Designing a Minibinder for NAD(P)H-Dependent Oxidoreductase Subunit E

A protein surface that mixes oily side chains with charged ones poses a problem of balance. Covering nonpolar groups releases water favorably, but covering a charge is costly unless a partner replaces the water it loses. NAD(P)H-dependent oxidoreductase subunit E presented such a surface to a helical minibinder of 66 residues.

Target sequence: MTVLSEHILEEIRDLPSKFPQPRSAVMPALDLAQEELGHLTPEAMTEVAHELQLDPGYVEGVATFYTLFHLAPTGKHRFYVCTNLSCMLRGADDVVARLKSEIGVHEPGEVSKDGLFSYEEVECLGACEYAPMCRVDHAYHYDLTPDSIARLVAERRNGGSAVAAPKKARAPRKRKADA

Starting binder sequence: SRERLRMLQRELYQVQQILIRLRERLRRLERNPGSKRTRKEIAAVKKSIMMHELEVDFLKYQIKQV

Here is the predicted structure of the unmutated complex.
């Protein structure tokens, strides 16, 4: 018995033909699975691997390496901070310490009490000459200091009330279809 | 929507710039691959390239869906 619905499995099965390299279907497939289940389980990742005819270890490697996928409940805003040796030599440890203090967590993967934040440490985000750096909410941030990462946290703590976000989705359900 | 399209296009540009830097870094590391530390860094950079290439393909797919 599968944890993914047959509809989702069918969509996953159709994905490889839409990419120049069939293995590129792994990210959209994991995205579909995560959308259905809320997060990725070992069973779901095995089902994705089966449908794509890919090695389960490869699929799990993609799911665990990069920022989009949740293998457990995570904060709404996830920080991915580069902590390889080059980044640490430029003060990434001070930036991580400030981030942990600002969001109130002690370990990578831990979700803040308000549910808004978590962070992960990653080995390379590709811009070590601009270290310390992180990625959060699909954007890269460079030349970080303890103060600048604190600002990123503060901005997102207020982001639920941010001006651009309250541009209400036009009639998302048409309930009470009054103009 | 137009706002989503602009967000995806901006993200795609950022990932593509990261890939250019990663490929340049890999080229530099491979010129002097002798130490265990350098070989470990080469492996990490190669993995990061592969992952960002997957993300480029996914972003292009998402852009098509808008």
């Amino acid at each position: 018995m599968t944890v993914l619905s047959e509809h989702i499995l069918e969509e996953i099965r159709d994905l490889p033909s839409k990419f120049p390299q069939p293995r590129s279907a792994v990210m959209p497939a994991l995205d579909l699975a995560q959308e259905e289940l809320g997060h990725l389980t070992p069973e779901a990742m095995t089902e994705v691997a089966h449908e794509l005819q890919l090695d389960p270890g490869y699929v799990e490697g993609v799911a665990t390496f990069y920022t989009l996928f949740h293998l457990a409940p995570t904060g709404k805003h996830r920080f991915y901070v580069c902590t390889n040796l080059s980044c640490m030599l430029r003060g990434a440890d001070d930036v991580v310490a400030r981030l942990k203090s600002e969001i109130g967590v002690h370990e990578p993967g831990e979700v803040s009490k308000d549910g808004l934040f978590s962070y992960e440490e990653v080995e390379c985000l590709g811009a070590c000459e601009y270290a310390p750096m992180c990625r959060v909410d699909h954007a890269y941030h460079y030349d970080l200091t303890p103060d600048s990462i604190a600002r990123l946290v503060a901005e997102r703590r207020n982001g639920g009330s941010a001006v651009a976000a309250p541009k209400k989705a036009r009639a998302p359900r048409k309930r009470k279809a009054d103009a | 929507s137009r706002e989503r399209l602009r967000m995806l296009q901006r993200e795609l540009y950022q990932v593509q710039q990261i890939l250019i830097r990663l490929r340049e870094r890999l080229r530099r590391l491979e010129r002097n691959p002798g130490s265990k530390r350098t070989r470990k860094e080469i492996a990490a950079v190669k993995k990061s390239i592969m992952m960002h290439e997957l993300e480029v393909d996914f972003l292009k797919y998402q852009i098509k869906q808008v």

Structures and changes in binding all came from computation, not from measurement. In the starting model, the binder's second helix lay across the target's Phe19, Met27, Pro28, Val62, Phe65 and Tyr66, while its first helix reached Tyr130, Arg135, His138 and Tyr140. Each new design was made from, and compared with, the best one so far, called the working design.

Design 1. K47R was predicted to be neutral. Lys47, on the binder's second helix, had rested against the target's Phe65, whereas arginine found no lasting partner. The binder shifted, and its Arg21 met the target's Gly126. The lysine contact was apparently dispensable or offset by the new one, and the working design was unchanged.

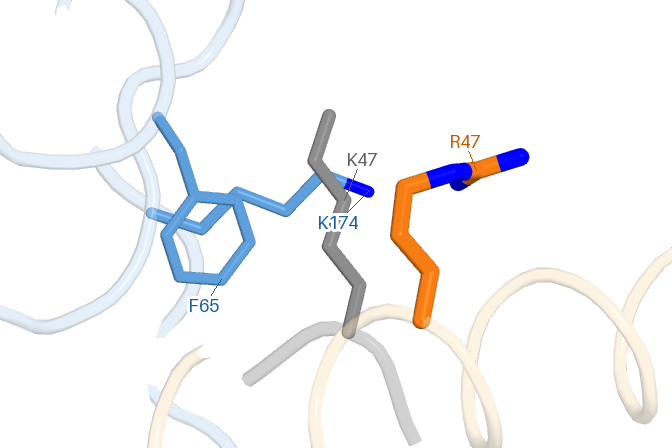
K47R is shown near the target's Phe65 and Lys174, with the old side chain gray, the new one orange and target residues blue. Dashes in these pictures mark polar contacts in a single prediction; the text goes by what most predictions agree on, which may be fewer bonds.

Design 2. E11N was predicted to improve binding. On the first helix, Glu11 had formed a salt bridge with the target's Arg135 and a hydrogen bond with His138. Asparagine only leaned against His138, but the binder's Arg21 gained a salt bridge to the target's Glu129. Exposed ion pairs often yield little net energy, so the exchange may have been favorable. E11N entered the working design.

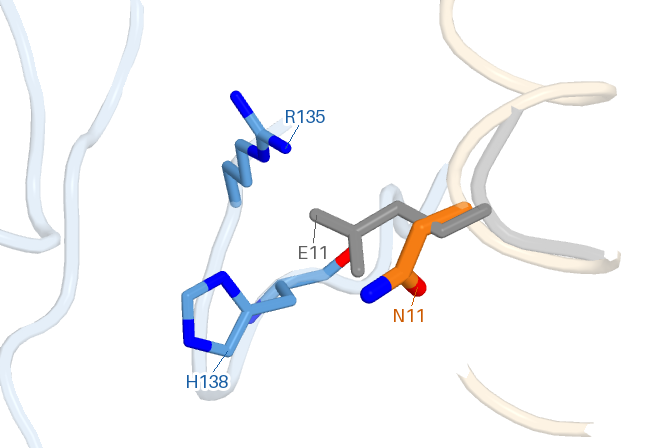
E11N is shown with the target's Arg135 and His138.

Design 3. Predicted affinity was lower for R25G+L54F. The binder's Arg25 had grazed the target's Ser86, and Leu54 had sat against Ser24; afterward, the binder could not be placed reliably. Glycine may have destabilized the first helix, or phenylalanine may have crowded the interface from the second. The effects could not be separated, and both substitutions were dropped.

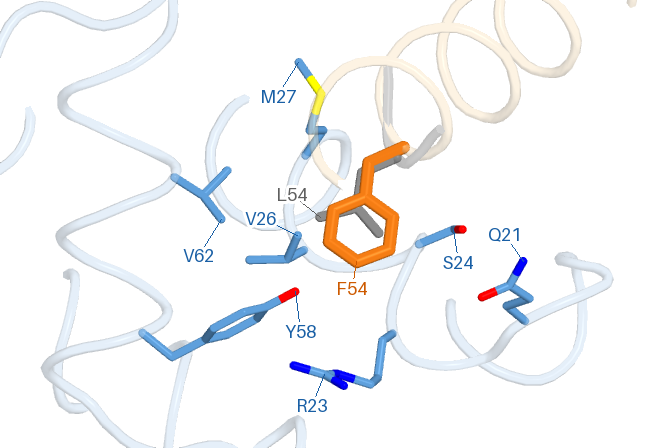
L54F is shown among the target's Arg23, Ser24, Val26, Met27 and Val62.

Design 4. S48L+M50D was predicted to be beneficial. These second-helix positions had made only glancing contact with the target, Ser48 at Cys124 and Met50 at Arg23. Leu48 now covered Phe65 and Cys124, while Asp50 formed a salt bridge with Arg23 and a hydrogen bond with Tyr58. The binder's Leu54 and Asp57 also extended their contacts. Each substitution suited its surroundings, nonpolar in one case and polar in the other, although neither could be credited alone. Both were kept.

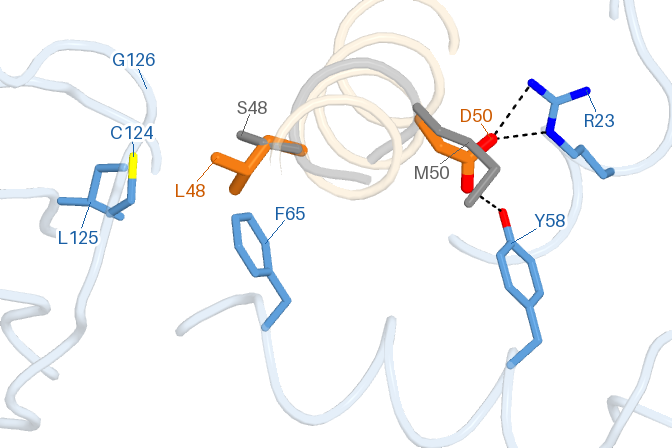
S48L+M50D is shown with the target's Arg23, Tyr58, Phe65 and Cys124.

Design 5. D50W was predicted to impair binding. Tryptophan still lay against the target's Arg23 and Tyr58, but the salt bridge and hydrogen bond disappeared. The binder's Leu54 also lost touch with Arg23, Met27 and Val62, suggesting that the bulky ring propped the helix away from the surface. Asp50 was retained.

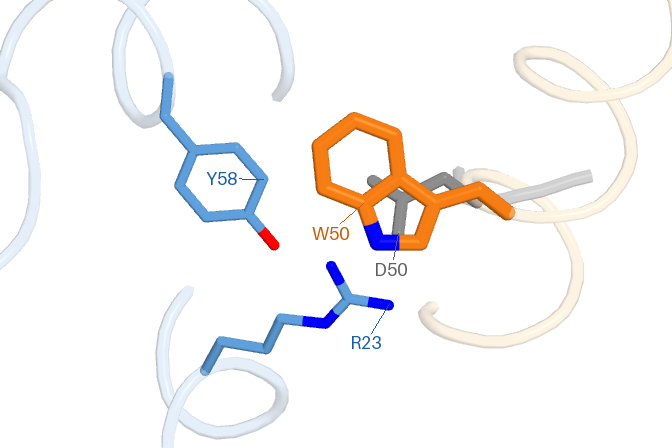
D50W is shown beside the target's Arg23 and Tyr58.

Design 6. With F58V, predicted affinity was much lower. The ring of Phe58, on the second helix, had spanned the target's Met27, Pro28, Asp31 and Leu68. Valine gave no dependable model of the complex, plausibly because it was too short to cover this patch. Phe58 stayed.

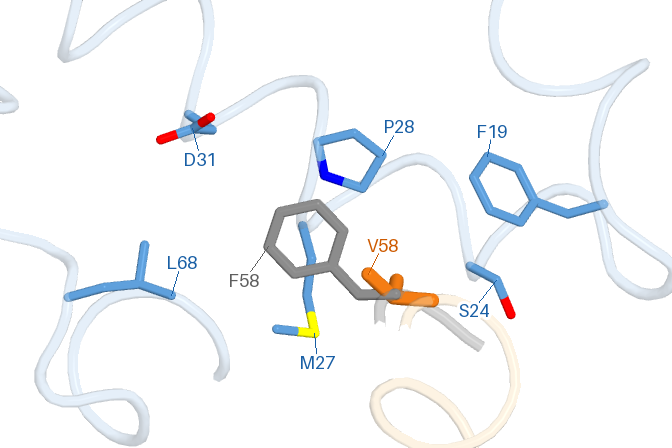
F58V is shown with the target's Met27, Pro28, Asp31 and Leu68.

Design 7. L54M was predicted to be strongly deleterious. The binder's Leu54 had nestled among the target's Arg23, Ser24, Val26, Met27 and Val62, and with methionine the binding position became uncertain. Both side chains are hydrophobic and similar in volume, so the site probably depended on leucine's compact, branched shape. The substitution was rejected.

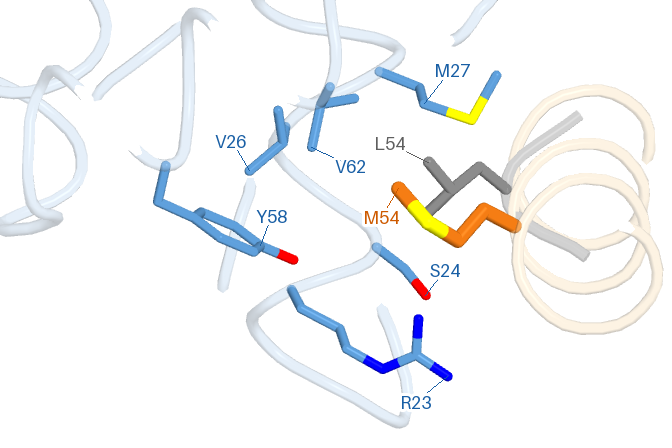
L54M is shown among the target's Arg23, Ser24, Val26, Met27 and Val62.

Design 8. T38V left predicted affinity essentially unchanged. Neither threonine nor valine at this position on the second helix made persistent contact with the target, so exchanging a hydroxyl for a methyl group had little to act on. The working design kept Thr38.

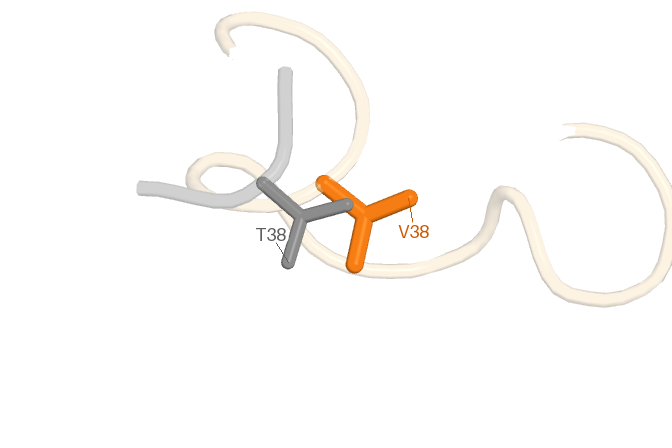
T38V is shown with no target residue close enough to be drawn.

Design 9. E55D was predicted to impair binding. Glu55, on the second helix, had lain against the target's Tyr66 and formed a salt bridge with Arg135. Aspartate, shorter by a methylene group, kept only the tyrosine contact. This probably left an uncompensated charge beside a largely nonpolar surface, and the substitution was discarded.

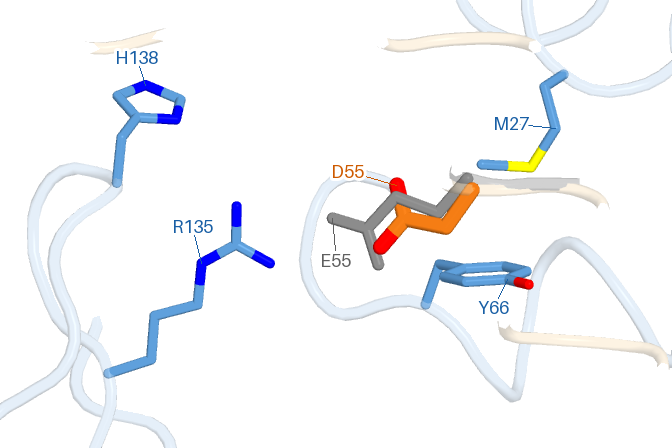
E55D is shown with the target's Met27, Tyr66, Arg135 and His138.

Design 10. For F58M, predicted affinity was lower. Methionine preserved the contacts with the target's Met27 and Pro28 but gave up Asp31 and Leu68. A slender, flexible chain apparently replaced only part of the ring's broad face, so phenylalanine remained.

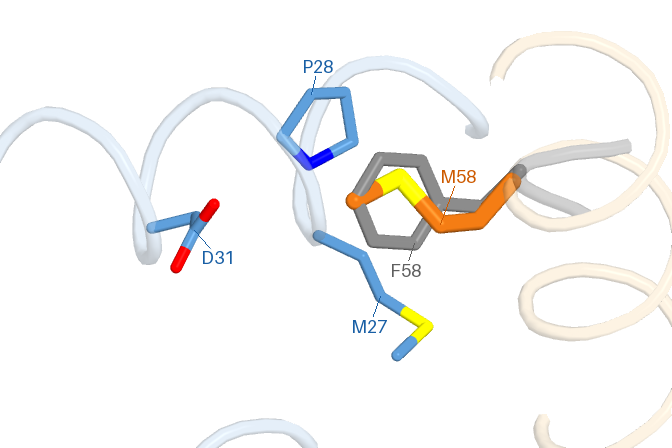
F58M is shown with the target's Met27, Pro28 and Asp31, the old binder laid onto the new pose.

Design 11. L48F+F58M was predicted to be deleterious. Phe48 still met the target's Phe65 but exchanged Cys124 for Leu125, and Met58 again reached only Met27 and Pro28. Because F58M was unfavorable alone, the result showed only that L48F did not rescue it. Neither was adopted.

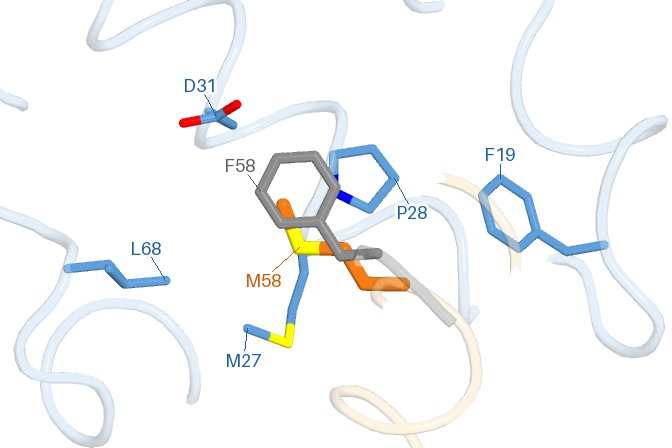
The F58M substitution of this pair is shown with the target's Met27, Pro28, Asp31 and Leu68.

Design 12. L54W was predicted to impair binding severely. The snug contacts of leucine around the target's Val26, Met27 and Val62 gave way to a complex that could not be modelled with confidence. The indole was probably too large. Together with the methionine result, this suggested a site selective for both size and shape, and Leu54 was retained.

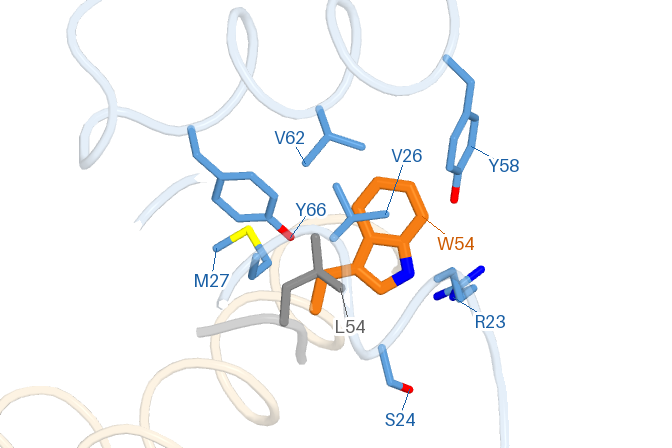
L54W is shown among the target's Arg23, Ser24, Val26, Met27, Val62 and Tyr66.

Design 13. E55V was predicted to be neutral. Valine surrendered the salt bridge to the target's Arg135 but touched Met27 as well as Tyr66. The binder moved, exchanging several contacts: its Arg10 replaced Arg21 as the partner of the target's Glu129, and its Arg4 approached the like charge of Arg135. Nonpolar contact may have roughly repaid the lost ion pair. The working design was unchanged.

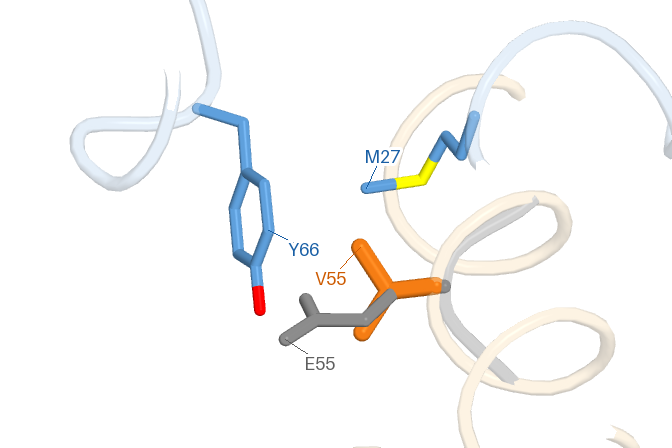
E55V is shown with the target's Met27 and Tyr66, the old binder laid onto the new pose.

Design 14. Predicted affinity was far lower with F58I. The contacts of phenylalanine, from the target's Met27 to Leu68, were lost along with any well-defined binding position. Like valine, isoleucine branches at the beta carbon and lacks a flat face, so hydrophobicity alone seemed insufficient here. Phe58 was kept.

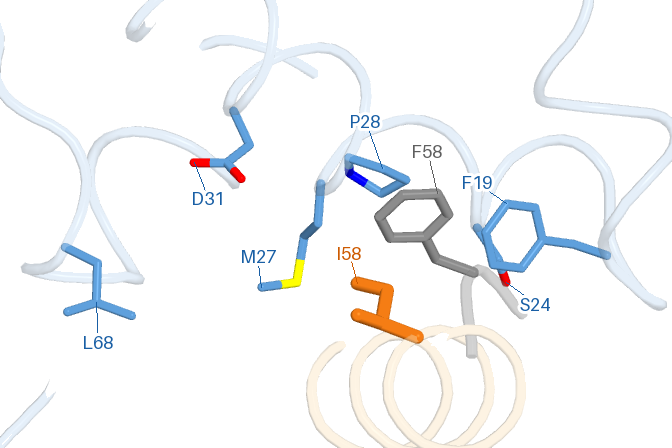
F58I is shown with the target's Met27, Pro28, Asp31 and Leu68.

Design 15. E55M was predicted to improve binding. Methionine lay against the target's Met27 and Tyr66, with no salt bridge to Arg135. As the binder resettled, its Asp57 gained contact with the target's Phe19, and its Ile18 left Tyr140. Valine had touched the same residues without a net benefit, so methionine's longer reach and greater ease in a helix may have made the difference. E55M joined the working design.

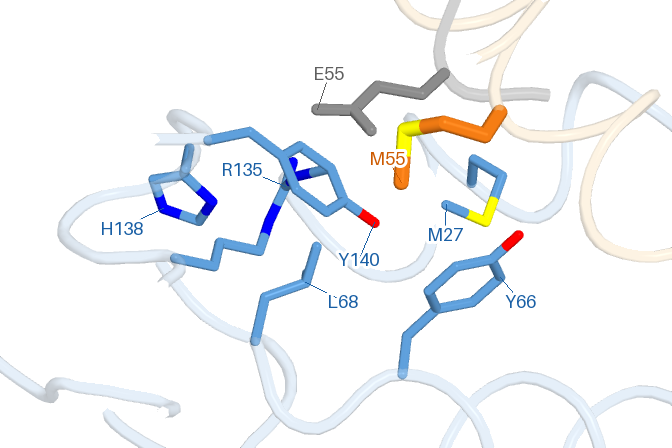
E55M is shown with the target's Met27, Tyr66, Leu68 and Arg135.

Design 16. Q14V+R21K made no appreciable difference to predicted affinity. By this stage, neither of these first-helix positions held a stable contact with the target. The binder shifted, but Val14 merely brushed the target's Leu125 and Lys21 remained unengaged. The pair was not carried forward.

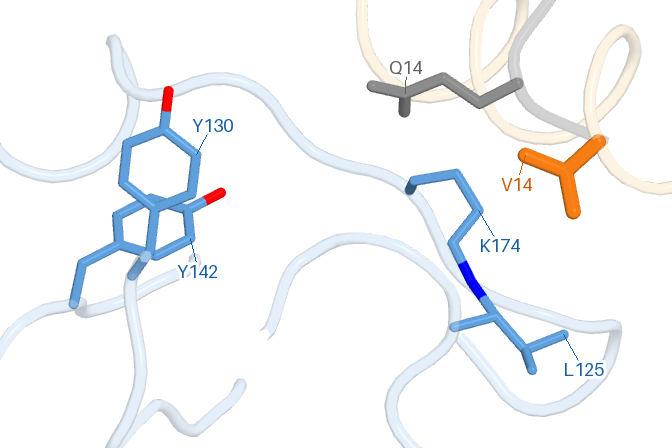
Q14V is shown with the target's Leu125, Tyr130, Tyr142 and Lys174.

Design 17. Predicted affinity was higher with V15W. Val15, on the first helix, had made no sustained contact with the target, whereas tryptophan reached Tyr66 as the binder repositioned. The large ring probably bridged a gap that valine could not, covering more of an aromatic residue already engaged by the second helix. V15W was accepted.

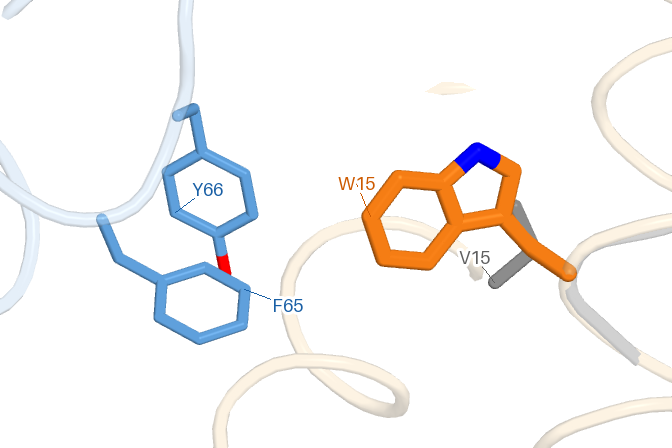
V15W is shown with the target's Phe65 and Tyr66, the old binder laid onto the new pose.

Design 17 was the best overall. It carried E11N+V15W+S48L+M50D+E55M, its interface was modelled with confidence, and its predicted affinity was much higher than that of the starting binder.

Final binder sequence: SRERLRMLQRNLYQWQQILIRLRERLRRLERNPGSKRTRKEIAAVKKLIDMHELMVDFLKYQIKQV

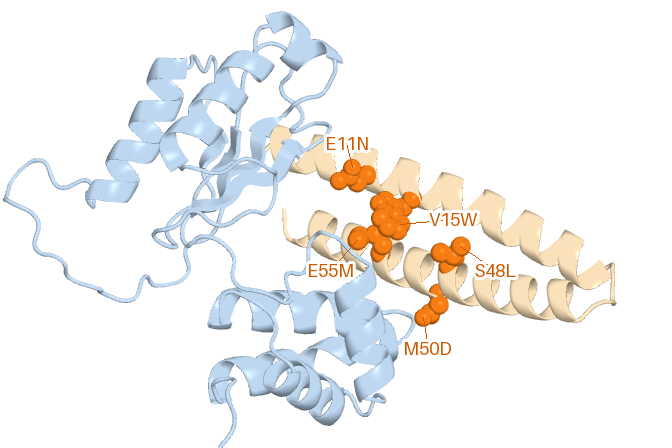
The final complex is shown with the target pale blue, the binder pale orange and the side chains that differ from the start as orange spheres.

The predictions favored an interface carried mainly by the binder's second helix, with a closely fitted hydrophobic center. Position 54 called for leucine against the target's Val26, Met27 and Val62, and position 58 for the flat ring of phenylalanine over Met27 and Pro28. Around the target's Phe65 and Tyr66, nonpolar side chains with enough reach were preferred: methionine at 55 and tryptophan at 15, alongside Leu48 and the original Met51.

At the rim, the models favored a small acidic residue at position 50, paired with the target's Arg23 and Tyr58. The binder's Glu53 also formed a salt bridge with Arg23, Asp57 hydrogen-bonded to Ser24, and Tyr61 rested on Lys18 and Phe19, although these positions were never varied. Salt bridges to the target's Arg135 appeared expendable.

The predictions argued against reshaping or enlarging Leu54, replacing Phe58 with an aliphatic side chain, putting a bulky ring at position 50, or leaving a short, unpaired acid at position 55.